Substitutions in a minibinder against Csm2

The target was the CRISPR system Cms protein Csm2 from Saprospirales.

Target sequence: MPYPQDRFKPAMIQHENGLEKTTIEWASEVGKFLAQYDKKDRVKELSTSQLRRFFGQIKRLQAQGYKPEQRSELLMLGPQLAYAVGRDRKKTREGLKDGSKINYFYEEVNAAIKAVADGDPDKEKARFQNFVNLVEAIVAYHKYHGGE

Starting binder: SLYERFAASAEENIDPDDDEKMFELFRIMAENTTLALSDEFSNLIFQYFDGEITEEEFVEKVLELIKNN

Structure prediction before any mutation:
Amino acid sequence: MPYPQDRFKPAMIQHENGLEKTTIEWASEVGKFLAQYDKKDRVKELSTSQLRRFFGQIKRLQAQGYKPEQRSELLMLGPQLAYAVGRDRKKTREGLKDGSKINYFYEEVNAAIKAVADGDPDKEKARFQNFVNLVEAIVAYHKYHGGE
Amino acid sequence: SLYERFAASAEENIDPDDDEKMFELFRIMAENTTLALSDEFSNLIFQYFDGEITEEEFVEKVLELIKNN
Repeated sequence: MPYPQDRFKPAMIQHENGLEKTTIEWASEVGKFLAQYDKKDRVKELSTSQLRRFFGQIKRLQAQGYKPEQRSELLMLGPQLAYAVGRDRKKTREGLKDGSKINYFYEEVNAAIKAVADGDPDKEKARFQNFVNLVEAIVAYHKYHGGE
Repeated sequence: SLYERFAASAEENIDPDDDEKMFELFRIMAENTTLALSDEFSNLIFQYFDGEITEEEFVEKVLELIKNN
């Protein structure tokens, strides 16, 4: 199954009344893609444990009542995901596991993190909440489509 | 400076198999939000883990990135 043609766009998290239907549909396509083993290219699905760890960090920021003072902690999640991609590649190259789709997740989420931090600071908390909801939708559809 | 703090931390914390040590480096980089999220920094992480550059080369290239920005 090919990766969804449309990529993350900052507008997806800028709407004040939550995620639009088309954004939720996009998240469903992303979640489905991440949950499926790509036999042709020998790329395994993104694991539920990898998703849960990352989503847990986001929920912790949300529970603290996200404020601009926490922006540095949010931004650190980008390099942490890049690190996870690098470890996945290293273990695959060393023959310890098959490759996974973590790099596709990283690309969308890293762009989304940038979009939370960039823009009208008065709306940053609202963008963060939309970002949390977006990732939650991806996680939910990943689980729905049989992600493990 | 960020340059000096990263250089010092890299001598103690570069260990691709130790999450806590690597996260300390990332926390230092996050002091410059533009650099921490840059494609340039992410690509250096990938090159290092892909074996395209050595640990020494990784540190040198990150320091160069910091110096030029």

Every structure and outcome here was computed, and none was measured in an assay.

In the first trial, the R27Y/F49V variant was predicted to bind far more tightly than the starting design, and became the current lead. In binder helix 2, R27 had touched target M76, while tyrosine also reached S72 and E73. In helix 4, valine kept phenylalanine's contacts with target Y83, G86 and R87 but gave up K90 and R93. The tyrosine ring may have covered the target helix better, though either substitution could have driven the gain.

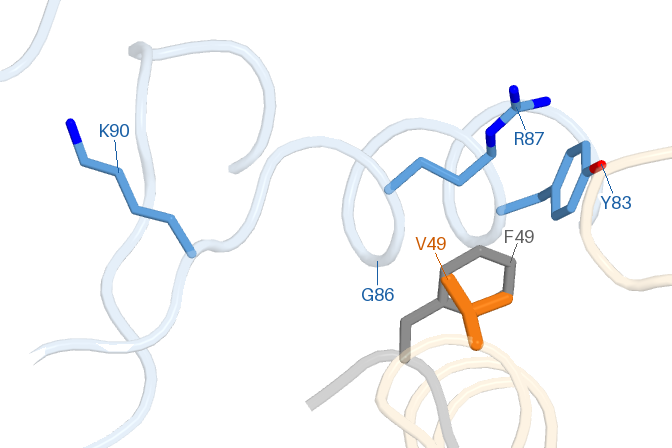
F49V beside target Y83, G86, R87 and K90, with the old side chain gray, the new orange and target residues blue. Dashes in these pictures mark polar contacts in a single prediction; a bond that most other predictions lack is treated as absent in the text.

Following M29I/F46L, predicted binding was greatly reduced. Binder position 29 made no steady contact either way, while leucine at 46 kept target A82 and V85 but lost R89. Binder Y27 also slipped off target S72 and E73, so the cost may have arisen away from the substituted sites.

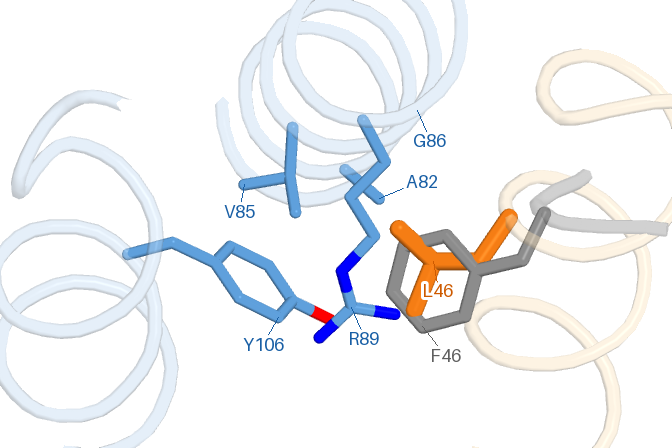
F46L near target A82, V85 and R89.

With E12Q/T33S in place, the binder was predicted to outperform the current lead, and replaced it. Binder position 12 lay outside the interface, and serine at 33, in helix 3, touched target L75 just as threonine had. The contacts did not explain the gain.

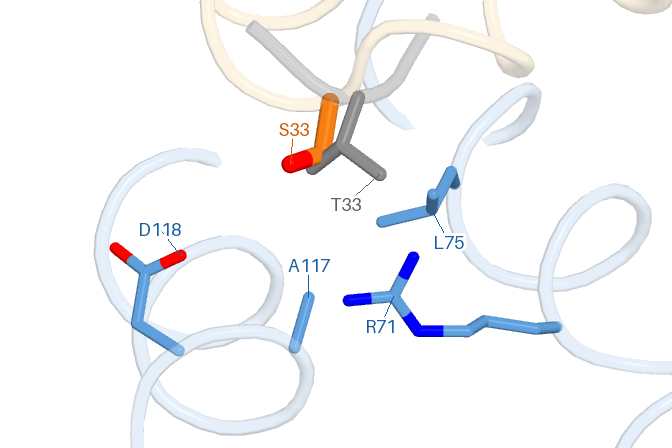
T33S near target R71 and L75.

The computed verdict on Y27K/S33T/L35V/V49F was a large loss, with no reliable placement of the binder. This trial reversed earlier substitutions at 33 and 49 and removed the ring lying against target S72, E73 and M76. Losing that ring was a plausible cause, but was not tested alone.

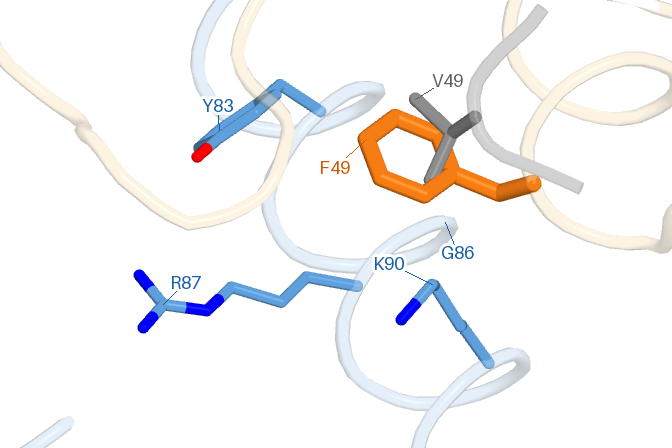
V49F near target Y83, G86, R87 and K90.

The D39K/S42A/F46K/V62T variant was predicted to bind far less tightly than the current lead. Alanine removed a hydrogen bond to target Y106, and lysine at 46 abandoned target A82, V85 and R89. The binder shifted, drawing its D19 and F23 off target Y83. Positions 39 and 62 had no steady contacts, but the added positive charges probably suited this basic stretch of the target poorly.

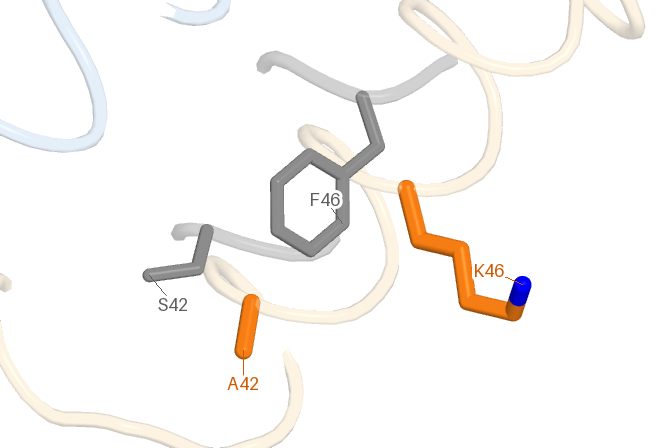
F46K and S42A, with the old binder overlaid on the new pose.

Following F23Y/L37Y, modelled binding fell sharply. Binder position 23 still met target Q80 and Y83. L37, however, had nestled against target N110, I113 and K114, with a backbone hydrogen bond to N110, and tyrosine traded all that for L75. The ring may have been too bulky for leucine's niche.

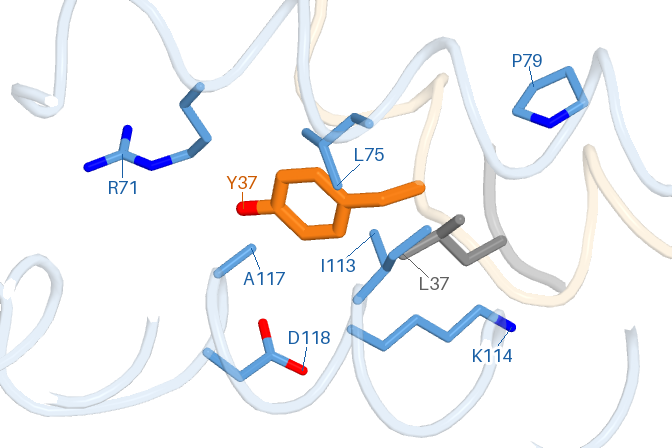
L37Y near target L75, I113 and K114.

With N32S/F46L in place, the binder beat the current lead in the prediction, and both substitutions were kept. Binder loop position 32 made no steady contact, and leucine at 46 retained target V85 while losing A82 and R89. These contacts offered no reason for a gain, but the result suggested that M29I, or the pairing, had caused the earlier loss with F46L.

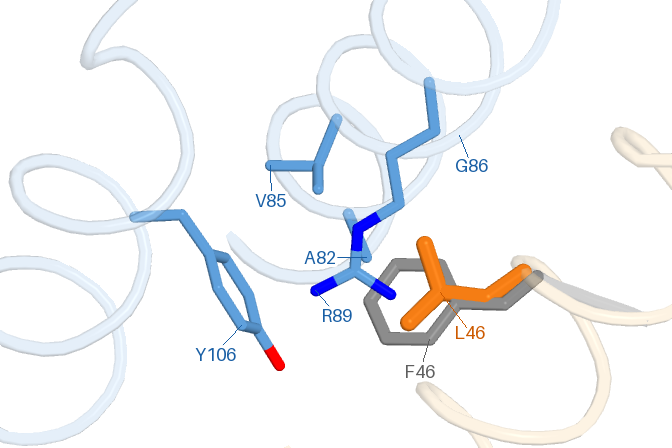
F46L beside target A82, V85 and R89.

The binding prediction for Y27K/I45M was a heavy loss, and the binder's position became uncertain. Y27 had covered target S72 and M76, while I45, in helix 4, had fitted against target P79, A82 and Y83. More flexible side chains may have filled these sites less well.

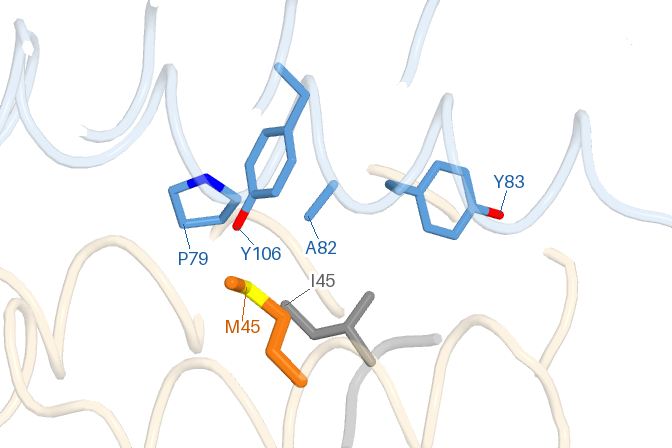
I45M near target P79, A82 and Y83.

The complex with the F23Y/F41I variant was modelled as far weaker than that with the current lead. Binder position 41 still touched target P79, and position 23 kept Q80 and Y83 but lost M76. Nearby, binder F26 left target P79, and Y27 left S72 and M76, suggesting that helix 2 sat less snugly.

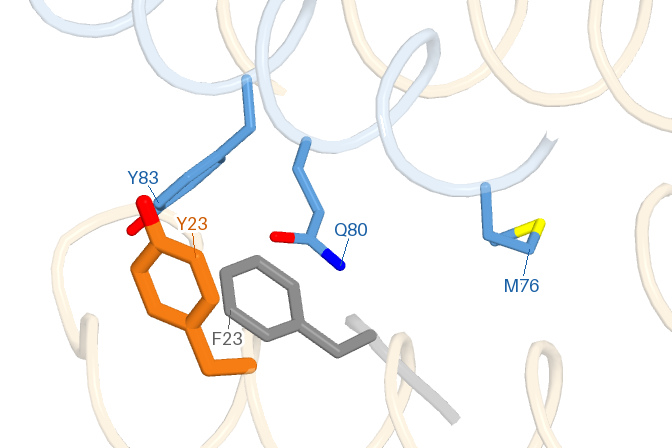
F23Y near target M76, Q80 and Y83.

Following D18W/A30N/I45Y/D50Q, predicted binding dropped steeply, and no dependable complex emerged. Binder D18 had only grazed target Y83, but A30 and I45 had sat close against the target helix, and D50 had formed a salt bridge with target R93. Crowding at 30 and 45, or the lost charge at 50, could have been responsible.

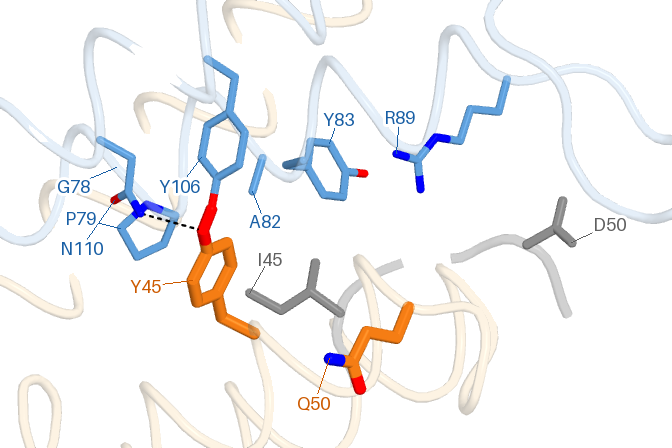
I45Y and D50Q near target P79, A82, Y83 and R89.

With L25F/Y27K in place, the binder was predicted to fall far short of the current lead. Position 25 stayed out of contact, while lysine lost tyrosine's hold on target S72 and M76. Binder F23 also left target M76 and Q80. Every variant carrying Y27K had fared badly, which pointed to a need for the ring without isolating it.

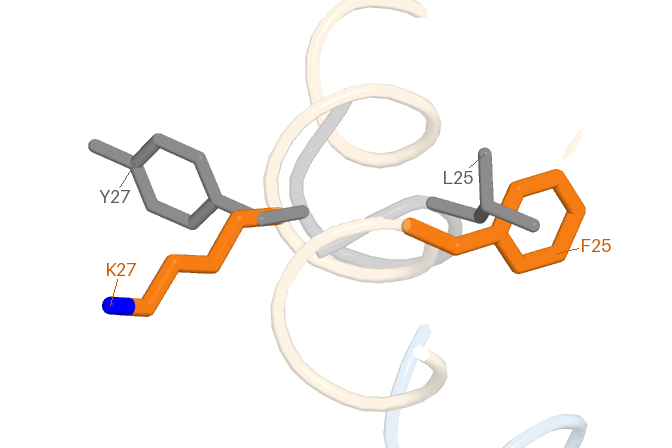
Y27K and L25F, with the old binder overlaid on the new pose.

The computed call for D19E/F26L was a large loss, with no trustworthy binding mode. Binder D19 had hydrogen-bonded to target Y83 and paired with R87, while F26 had spanned target P79, Q80 and Y83. Glutamate kept the charge and leucine the hydrophobicity, so length and shape probably mattered.

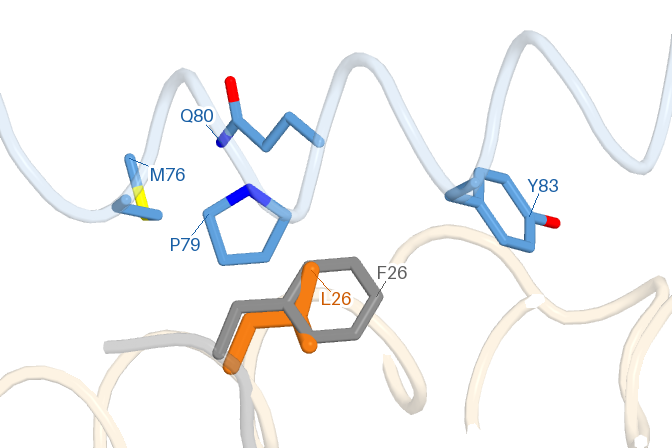
F26L near target M76, P79, Q80 and Y83.

The M22Y/F26S variant was expected to bind far less tightly than the current lead, and could not be placed with confidence. Both original helix 2 residues had leaned on target Y83. Serine probably left a hollow where the ring had been, and tyrosine at 22 may have added crowding.

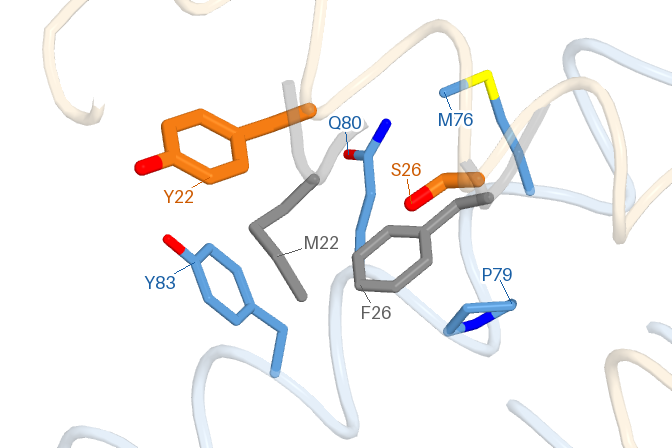
F26S and M22Y, overlaid on the earlier pose, near target P79, Q80 and Y83.

Following L2M/S33E/S42A/L46F, computed binding was much reduced, and the arrangement of the complex was unclear. Binder L2 had been outside the interface, whereas S33 had touched target L75, S42 had hydrogen-bonded to Y106, and L46 had met V85. Earlier leads had tolerated phenylalanine at 46, making a charge beside hydrophobic L75 a likelier suspect.

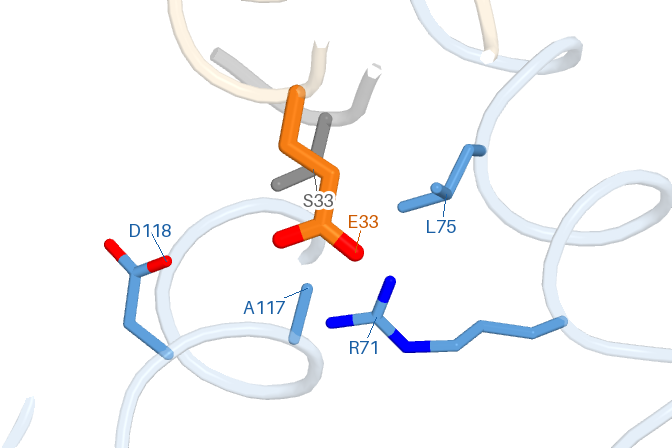
S33E, overlaid on the earlier pose, near target R71, L75 and D118.

With N13G/E31Q/L35V/S42A in place, the binder was predicted to outperform the current lead, and took its place. Binder positions 13 and 35 made no steady contact, and 31 only brushed target S72 before and after. Alanine at 42 gave up the hydrogen bond to target Y106, barely reaching it and A82. That bond appeared dispensable, although the contacts left the gain unexplained.

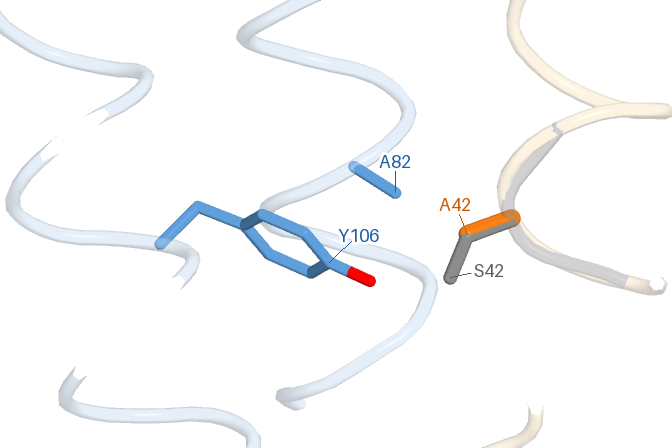
S42A near target A82 and Y106.

The predicted result of A30I/A36I was a large loss. Isoleucine at 30 kept target S72 and M76 but exchanged L75 for E73, and position 36 lost its faint contact with target P79. The binder shifted, pulling its Y27 off target S72 and M76. The branched side chains may have wedged closely fitted helices apart.

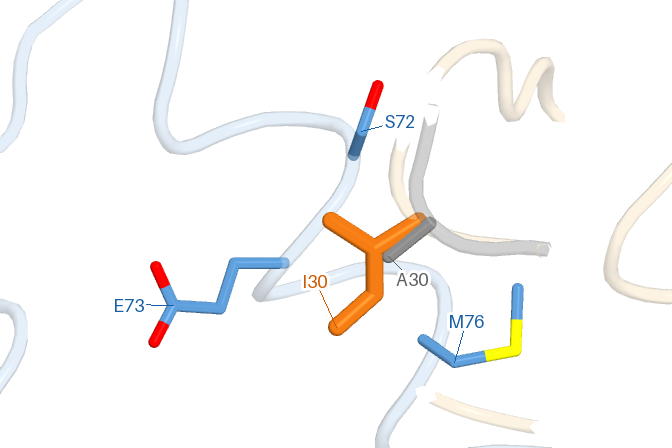
A30I near target S72, E73 and M76, with the old binder overlaid on the new pose.

The A36M/D50E variant was modelled as binding far less tightly than the current lead. Methionine reached target L75, M76 and P79, and glutamate moved the salt bridge from target R93 to R89. Meanwhile, binder A30 and S33 lost target L75, so methionine may have won its contacts by displacing its neighbors.

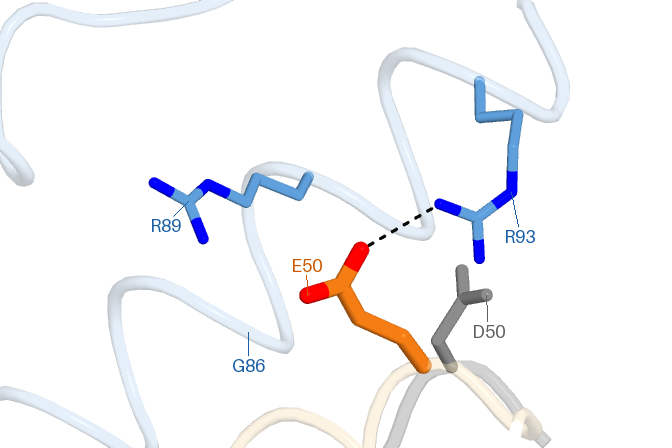
D50E near target G86, R89 and R93.

Following D18E/F26Y, predicted binding was far lower, with no well-defined docking. Binder D18 had been peripheral, but F26 had rested among target M76, P79, Q80 and Y83. That site may have lacked room or a partner for an added hydroxyl.

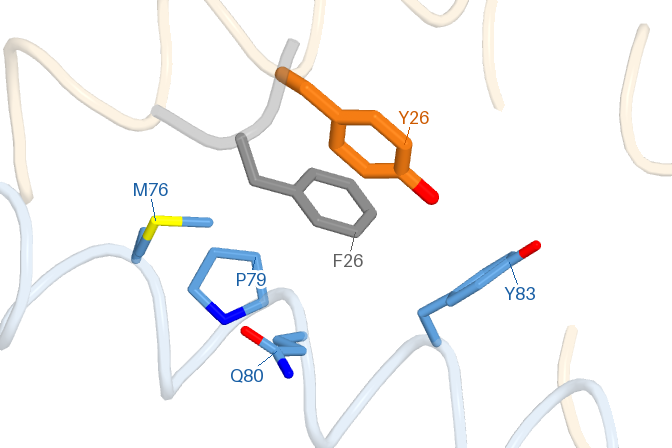
F26Y, overlaid on the earlier pose, near target M76, P79, Q80 and Y83.

With D17W/F23W/V49T/D50E in place, the binder greatly underperformed the current lead in the prediction, and found no convincing position. Binder D17 and D50 had formed salt bridges with target R87 and R93, while F23 and V49 had both touched target Y83. Lost charge, added bulk or new polarity might each have contributed.

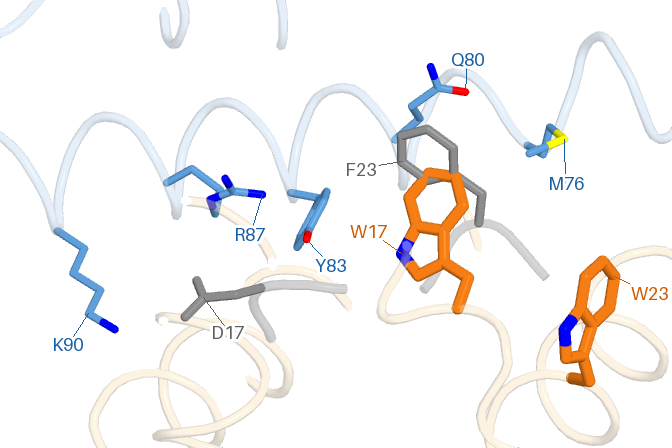
D17W and F23W, overlaid on the earlier pose, near target Q80, Y83 and R87.

The best design overall came from the fifteenth trial and carried E12Q/N13G/R27Y/E31Q/N32S/T33S/L35V/S42A/F46L/F49V. It was predicted to bind far better than the start, with a confidently modelled interface.

Final binder: SLYERFAASAEQGIDPDDDEKMFELFYIMAQSSTVALSDEFANLILQYVDGEITEEEFVEKVLELIKNN

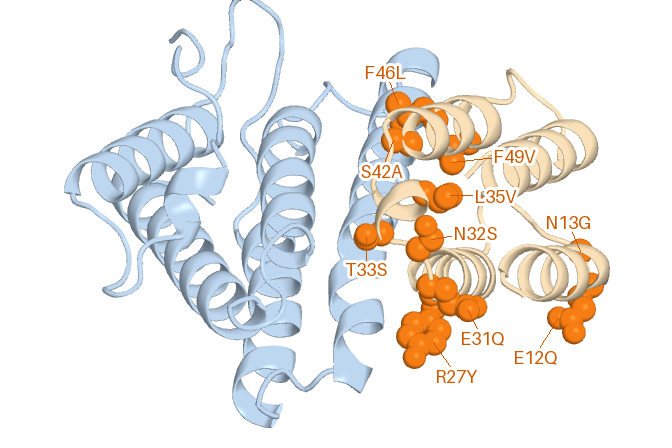
The final complex, with the target pale blue, the binder pale orange and side chains that differ from the start as orange spheres.

The predictions favored a binder that laid aromatic side chains along the target from S72 to Y83, with phenylalanine at binder positions 23 and 26 and tyrosine at 27. Hydrophobic M22, L37, F41, I45, L46 and V49 extended that face, while small residues at 30, 33 and 36 seemed to allow a close approach. At the rim, binder D17 and D19 paired with target R87, and D50 with target R93.

They disfavored lysine at binder positions 27 and 46, every tested replacement of F23, F26 or I45, and larger side chains at 30, 36 and 37. Because substitutions always came in groups, these preferences remained inferences about the individual positions.